Substitutions in a minibinder against a nickel-type superoxide dismutase maturation protease

A site built mostly from aromatic and aliphatic side chains offers a binder few hydrogen bonds or charge pairs, so the chemical problem is how to cover an uneven, oily surface. The target here, the nickel-type superoxide dismutase maturation protease from the Microgenomates group, presents such a surface across its strands and loops, interspersed with a few basic residues. The binder is a helical protein of 88 residues.

Target sequence, possibly one domain of the protein: MAIFPFSKFIIHGNSMLPTLKPGQDVLCFNWAYVFLKPKAGDIVVVRQNSREIIKRVHMYKNSRIYVRGDNAKESTDSRNFGEINDSQIVGRVILIR

Starting binder sequence: DPDDEIVEFLTEFLVNIHKKAMSKSKGASKKALKKDEKMIYSILAWLKKDGFLESTGKRILKELLKLPDEFNELKKIYKLVFKKVKSQ

Backbone model:
């Protein structure tokens, strides 16, 4: 479990358009999945290739998560790199500002 | 209201950690309640740092107070930690 319960991120890039726009602030709850499992529709921050990326859960099964950006044309996601481990989840986006 | 989602999510999270603690022990063991206290402290300290203690932190308390008596230890711990964090 992460030391801090929350993280703040600023959106860069277009992969979550129109849901998240570049320049928007998001609040990530780092403890969201301590007792709950990710489910389809959740917006999550994941660590992939030493970077934090923000994507939507498409499917979760057996500790594997399939993620997609809402803007398919500009999203590099599980359609490209396949399923990822749920250990790569930083937390759930719970507020957009 | 953007804060409603945070209040609902954090309230549900606290209920779930408390339920897990109670199912793992025979009731309100000191060890399980201390873990609840540490997690609540971390959340409330963070909320205070960003100026949300009196808004979000207090709203979570209001929601917890609506819960049945089986959550009385959770309510008690949350109140205690809220007062402690507020006074710091």
């Amino acid at each position: 479990m992460a030391i801090f319960p929350f993280s703040k991120f600023i959106i860069h890039g277009n992969s979550m358009l129109p849901t998240l726009k570049p320049g928007q602030d998001v609040l990530c709850f780092n403890w969201a999945y301590v007792f709950l499992k990710p489910k389809a529709g959740d917006i999550v921050v994941v660590r992939q290739n030493s970077r934090e990326i923000i994507k939507r859960v498409h499917m979760y099964k057996n500790s594997r998560i399939y993620v997609r950006g809402d803007n398919a044309k500009e999203s590099t996601d599980s359609r490209n790199f396949g399923e990822i481990n749920d250990s790569q989840i930083v937390g759930r986006v719970i507020l957009i500002r | 209201d953007p804060d409603d989602e945070i209040v609902e999510f954090l309230t549900e999270f606290l209920v779930n950690i408390h339920k897990k603690a109670m199912s793992k022990s025979k009731g309100a063991s000191k060890k399980a309640l201390k873990k609840d206290e540490k997690m609540i402290y971390s959340i409330l300290a963070w909320l205070k740092k960003d100026g949300f203690l009196e808004s979000t932190g207090k709203r979570i308390l209001k929601e917890l107070l609506k819960l049945p008596d089986e959550f009385n230890e959770l309510k008690k711990i949350y109140k205690l930690v809220f007062k402690k964090v507020k006074s710091q």

All structures and binding changes described here are computed predictions, not laboratory measurements. The binder meets the target with helices 1 and 2. Each candidate carries one or two binder substitutions and is compared with the running best from which it is made, initially the starting design.

1. Predicted binding by the F13K variant falls far below that of the running best. F13, on helix 1, lies against target F29, W31 and F35, whereas the lysine variant cannot be placed reliably on the target. A charged side chain is probably a poor substitute for a ring within this aromatic cluster.

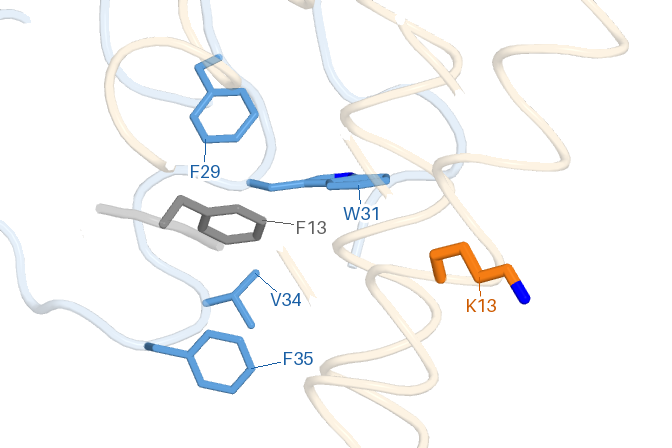
F13K is overlaid on the earlier pose beside target F29, W31, V34 and F35, with the old side chain gray, the new one orange and target residues blue. These views use one predicted model apiece and draw its polar contacts as dashes; some don't hold up in repeat predictions, and the text doesn't count them.

2. There is reason to expect that W46L makes binding much weaker. W46, on helix 2, spans target P5, F6, K8 and L27, and with leucine the binder's position becomes uncertain. Leucine is also hydrophobic, which suggests that the breadth of the indole ring matters.

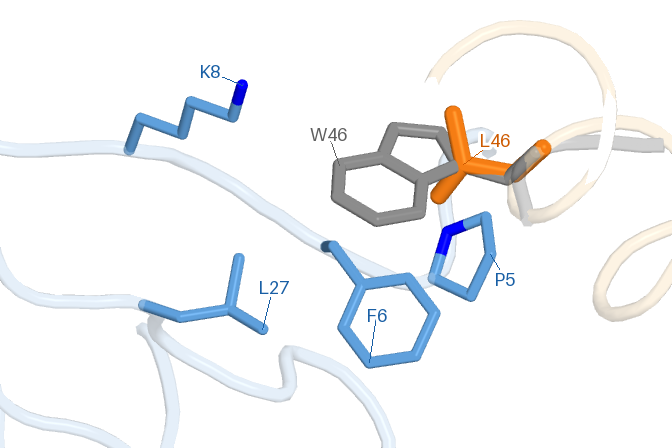
W46L is overlaid on the earlier pose beside target P5, F6, K8 and L27.

3. Bearing K20G, the binder is predicted to bind with about the same strength. K20, on helix 1, rests against target F35, while glycine makes no lasting contact. The lysine contact therefore appears to add little, and the running best is unchanged.

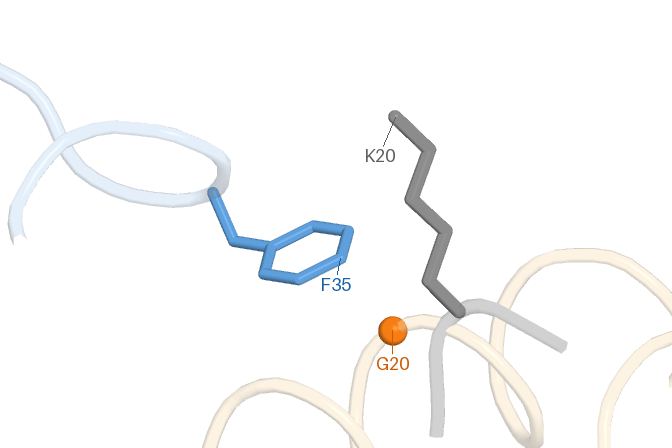
K20G is shown with target F35.

4. The modelled effect of I17G on binding is an improvement. I17, on helix 1, sits against target F35. Glycine only grazes that ring, but binder M39 on helix 2 now reaches it. Removing the branched side chain may let F35 settle between the helices. I17G is carried forward.

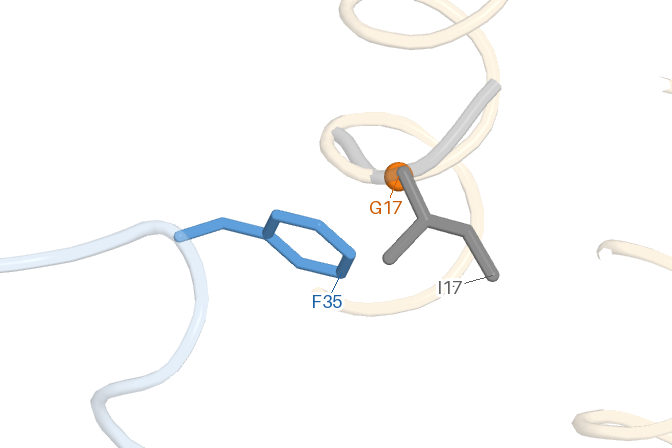
I17G is shown with target F35.

5. D36L is predicted to be highly beneficial for binding, relative to the running best. The binder's D36, on helix 2, has no stable partner on the target, whereas leucine meets target F35. The gain plausibly comes from replacing a carboxylate, which is costly to shield from water, with a hydrocarbon that helps cover the ring. D36L is carried forward.

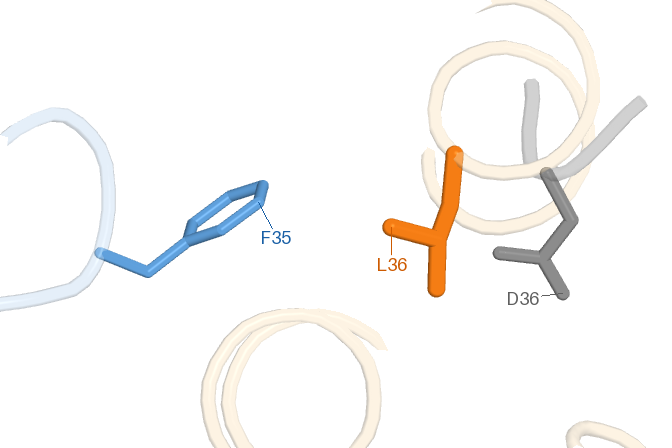
D36L is shown with target F35.

6. From what the model says, G17D likely diminishes binding greatly. Aspartate presses against target F35, which glycine only skims, and binder F9, E12 and N16 lose contact with target L36. Added bulk and charge beside the ring probably disturb how helix 1 meets this loop.

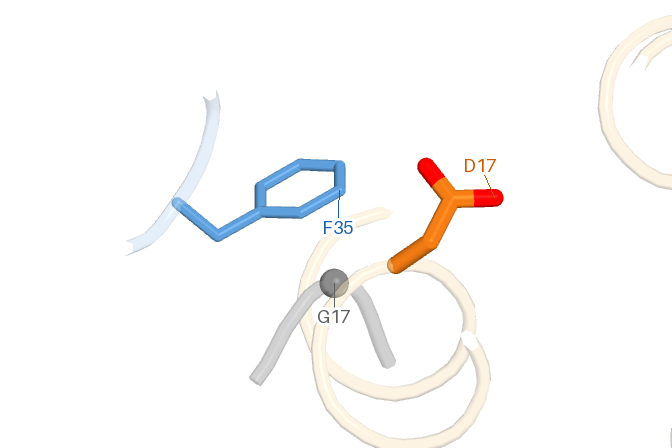
G17D is shown with target F35.

7. Computed binding by the I6F variant trails that of the running best by a wide margin. I6, on helix 1, contacts target I94 in a strand, but phenylalanine keeps no consistent contact. The rigid ring may not fit where the branched aliphatic chain does.

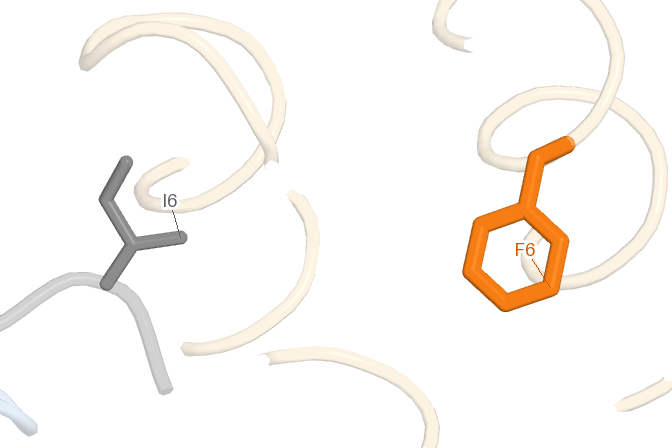
I6F is shown with the old binder overlaid on the new pose and no target residue near enough to draw.

8. K35N is expected to make binding neither appreciably stronger nor weaker. Binder K35, on helix 2, only brushes target M1, and asparagine gives up that contact. So marginal an interaction seems dispensable.

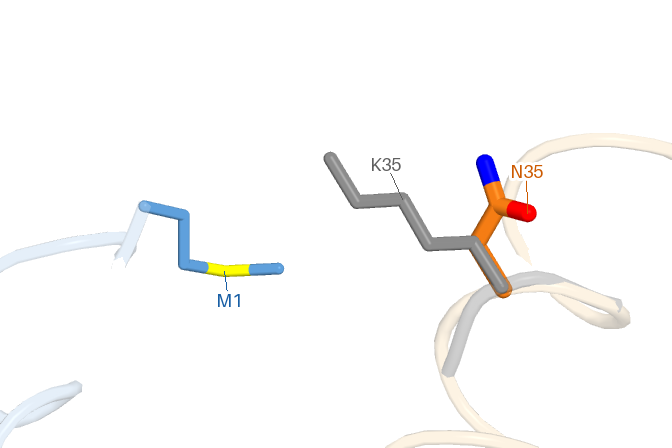
K35N is shown with target M1.

9. Bearing F13K, now alongside I17G and D36L, the binder is predicted to bind far less strongly. F13 still engages target F29, W31 and F35 in the running best, and lysine again leaves no dependable arrangement of the complex. The added packing around target F35 apparently cannot compensate.

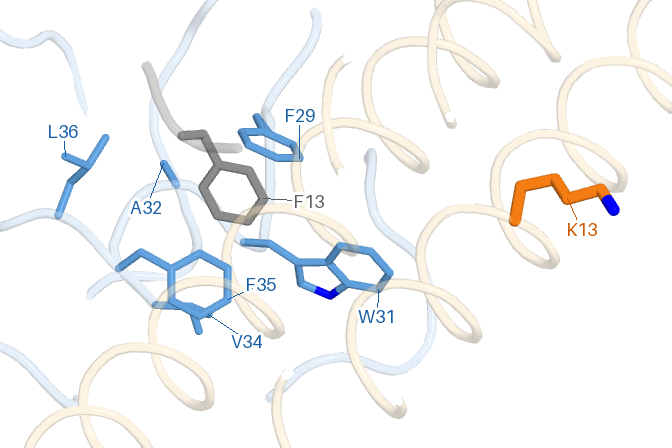
F13K is overlaid on the earlier pose beside target F29, W31, A32, V34, F35 and L36.

10. The joint effect of P2L and L47I on predicted binding is a large reduction. P2, on helix 1, lightly contacts target L95, and L47, on helix 2, lies against target F6. The candidate has no reliable placement, so its contacts cannot explain the loss, and neither substitution can be blamed alone.

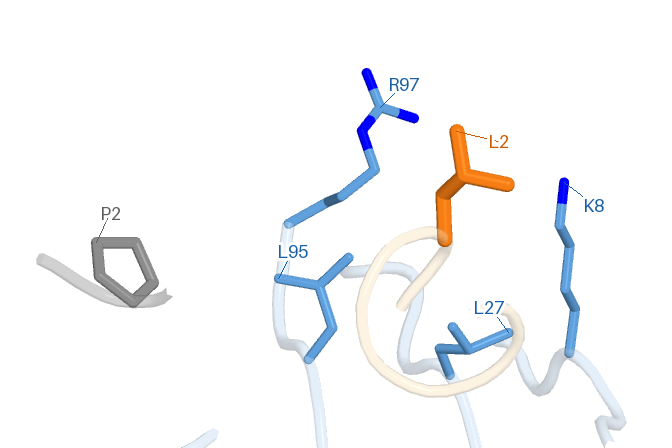
P2L is shown with the variant overlaid on the earlier pose, together with target K8, L27, L95 and R97.

11. Together, F9V and D50N are predicted to benefit binding. On helix 1, F9 contacts target F29, A32, L36 and R92. Valine keeps F29 and trades the others for target I94, which binder E5 now also reaches. On helix 2, the salt bridge from D50 to target K8 becomes a glancing contact from asparagine. Helix 1 may sit better against the strand bearing I94, although the two effects cannot be separated. Both substitutions are carried forward.

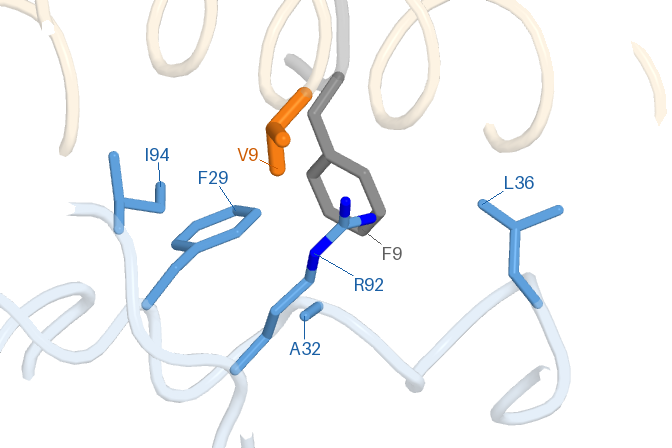
F9V is shown with target F29, A32, L36, R92 and I94.

12. According to the model, L10F likely diminishes binding. L10, on helix 1, contacts target F6 and F29. Phenylalanine keeps both and adds target I94, but binder I43 loses target P5. The larger side chain may gain its contact at the expense of the fit of helix 2.

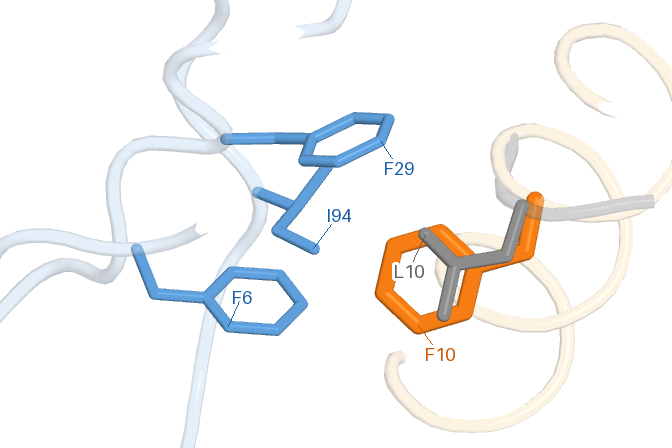
L10F is shown with target F6, F29 and I94.

13. Predicted binding by the candidate with F13L and F52Y lags far behind that of the running best. Like F13, leucine contacts target F29, W31 and F35, while position 52, on helix 3, has no persistent target contact before or after. The contacts thus leave the result unexplained. A need for an aromatic ring at position 13 would agree with F13K, but an effect of F52Y is not excluded.

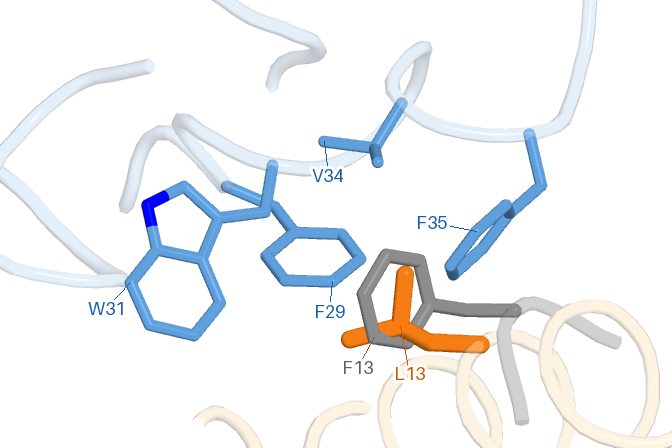
F13L is shown with target F29, W31, V34 and F35.

14. There is reason to expect that P2D leaves binding about as strong. P2 now lies against target I96, whereas aspartate forms a hydrogen bond to the backbone of target R97. One interaction may offset the other, and proline stays.

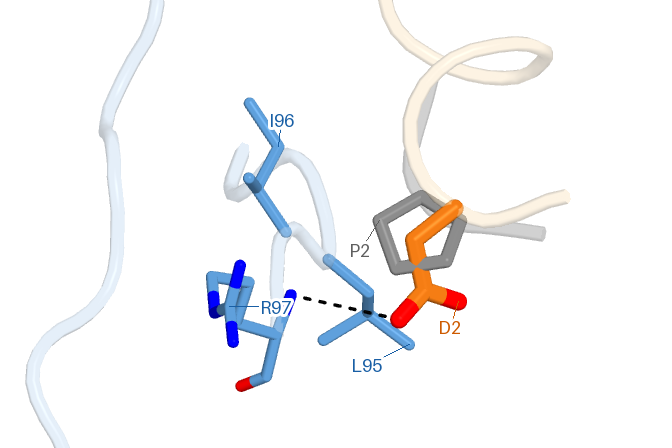
P2D is shown with target L95, I96 and R97.

15. Bearing N16K and K62E, the binder has essentially unchanged modelled affinity. Position 16, on helix 1, contacts target L36 as either asparagine or lysine, the latter perhaps through its methylene groups. Position 62, on helix 3, does not steadily engage the target with either charge.

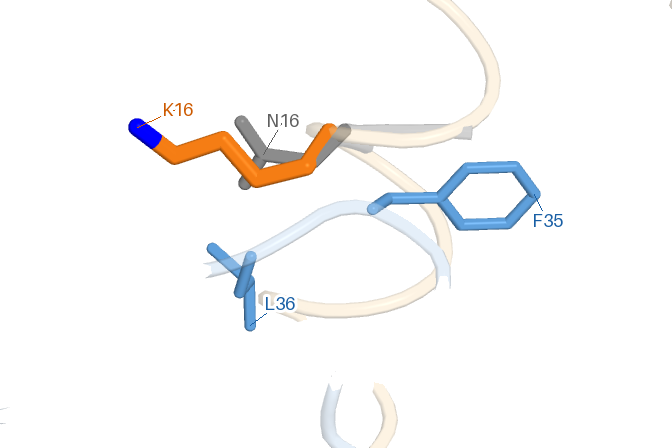
N16K is shown with target F35 and L36.

16. The computed effect of G17F on binding is a reduction. Phenylalanine meets target F35 more fully than glycine does. Binder E5 gains a salt bridge to target R92, and binder F13 and N16 reach target V34 and F35, respectively. However, binder L36 and M39 lose target F35, and binder N16 loses target L36. Bulk at position 17 seems to keep helix 2 from F35.

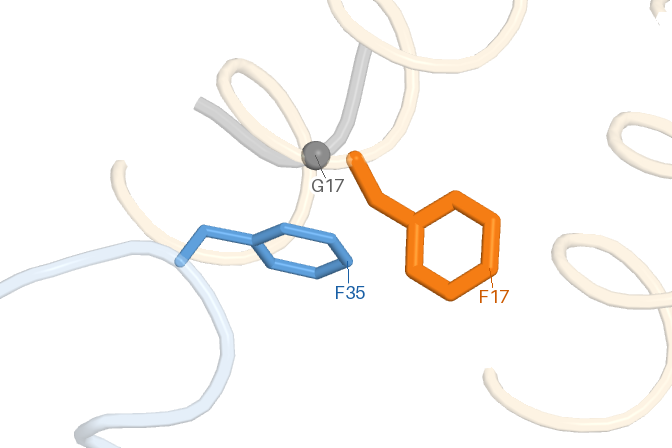
G17F is shown with target F35.

17. M39K with F52M is predicted to be detrimental to binding. M39, on helix 2, contacts target M1, W31, V34 and F35, of which lysine retains only M1 and W31. Position 52 has no stable target contact in either form. Poorer coverage of the hydrophobic loop is a plausible cause, though M39K is not tested alone.

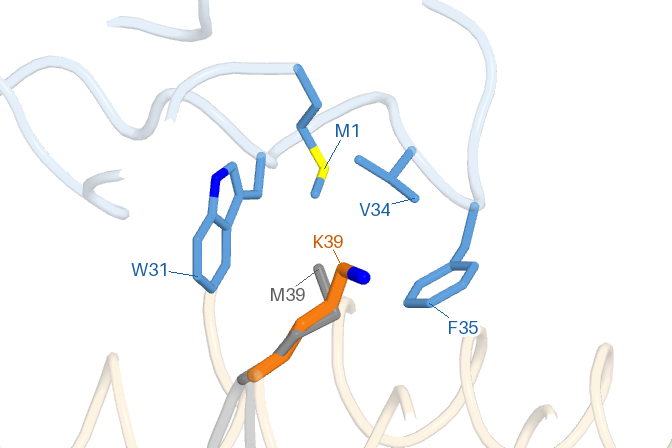
M39K is shown with target M1, W31, V34 and F35.

18. From what the model says, P2N with G17A likely has little effect on binding. Asparagine contacts target L95 and R97 as well as I96, the partner of proline. Alanine makes fuller contact with target F35 than glycine does, while binder L36 loses that ring. These changes may balance, and neither substitution is kept.

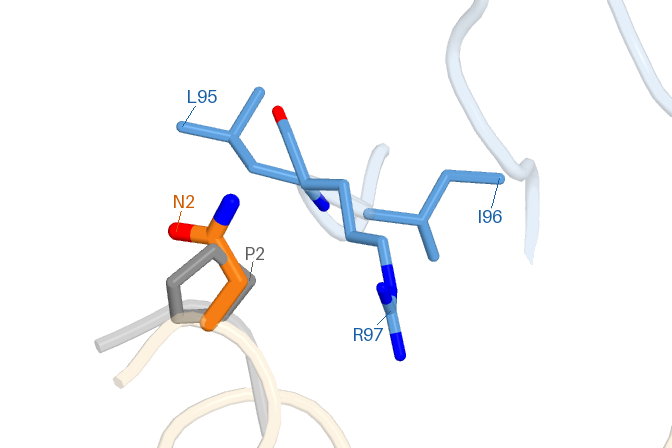
P2N is shown with target L95, I96 and R97.

The best design overall is candidate 11, which carries F9V, I17G, D36L and D50N and is predicted to bind far better than the starting design.

Final binder sequence: DPDDEIVEVLTEFLVNGHKKAMSKSKGASKKALKKLEKMIYSILAWLKKNGFLESTGKRILKELLKLPDEFNELKKIYKLVFKKVKSQ

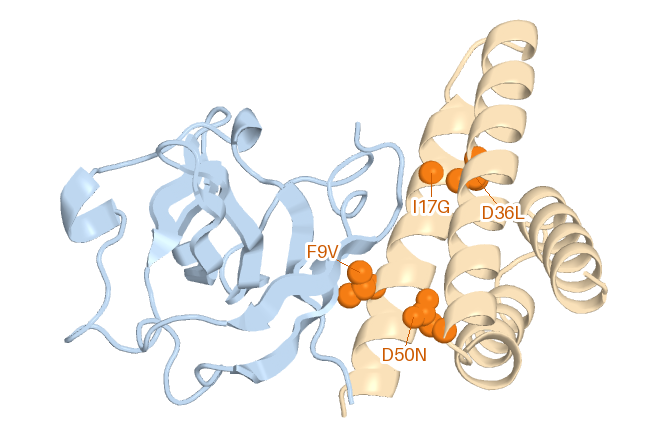
The final complex is shown with the target pale blue, the binder pale orange and the side chains that differ from the start as orange spheres.

The predictions favor a hydrophobic binder face with side chains sized to the site. Two aromatic residues appear to anchor it: F13 against target F29, W31 and F35, and W46 against target F6 and L27. Around target F35, the favored arrangement is a very small residue at binder position 17, leucine at 36 and probably methionine at 39. Along the target's strands, aliphatic I6 and L10 are preferred to phenylalanine, and V9 paired with N50 is preferred despite the loss of a salt bridge. Binder S42 and I43 also cover target P5 and W31, although no alternatives are tested there.

Binder positions 16, 20, 35 and 62 tolerate the substitutions tried, and position 2 accepts polar residues. The predictions argue against lysine at 13, leucine at 46, aspartate near target F35, and bulky residues at 17. Extra contacts alone are no guide to predicted affinity, since a larger side chain can gain them while other parts of the interface lose theirs.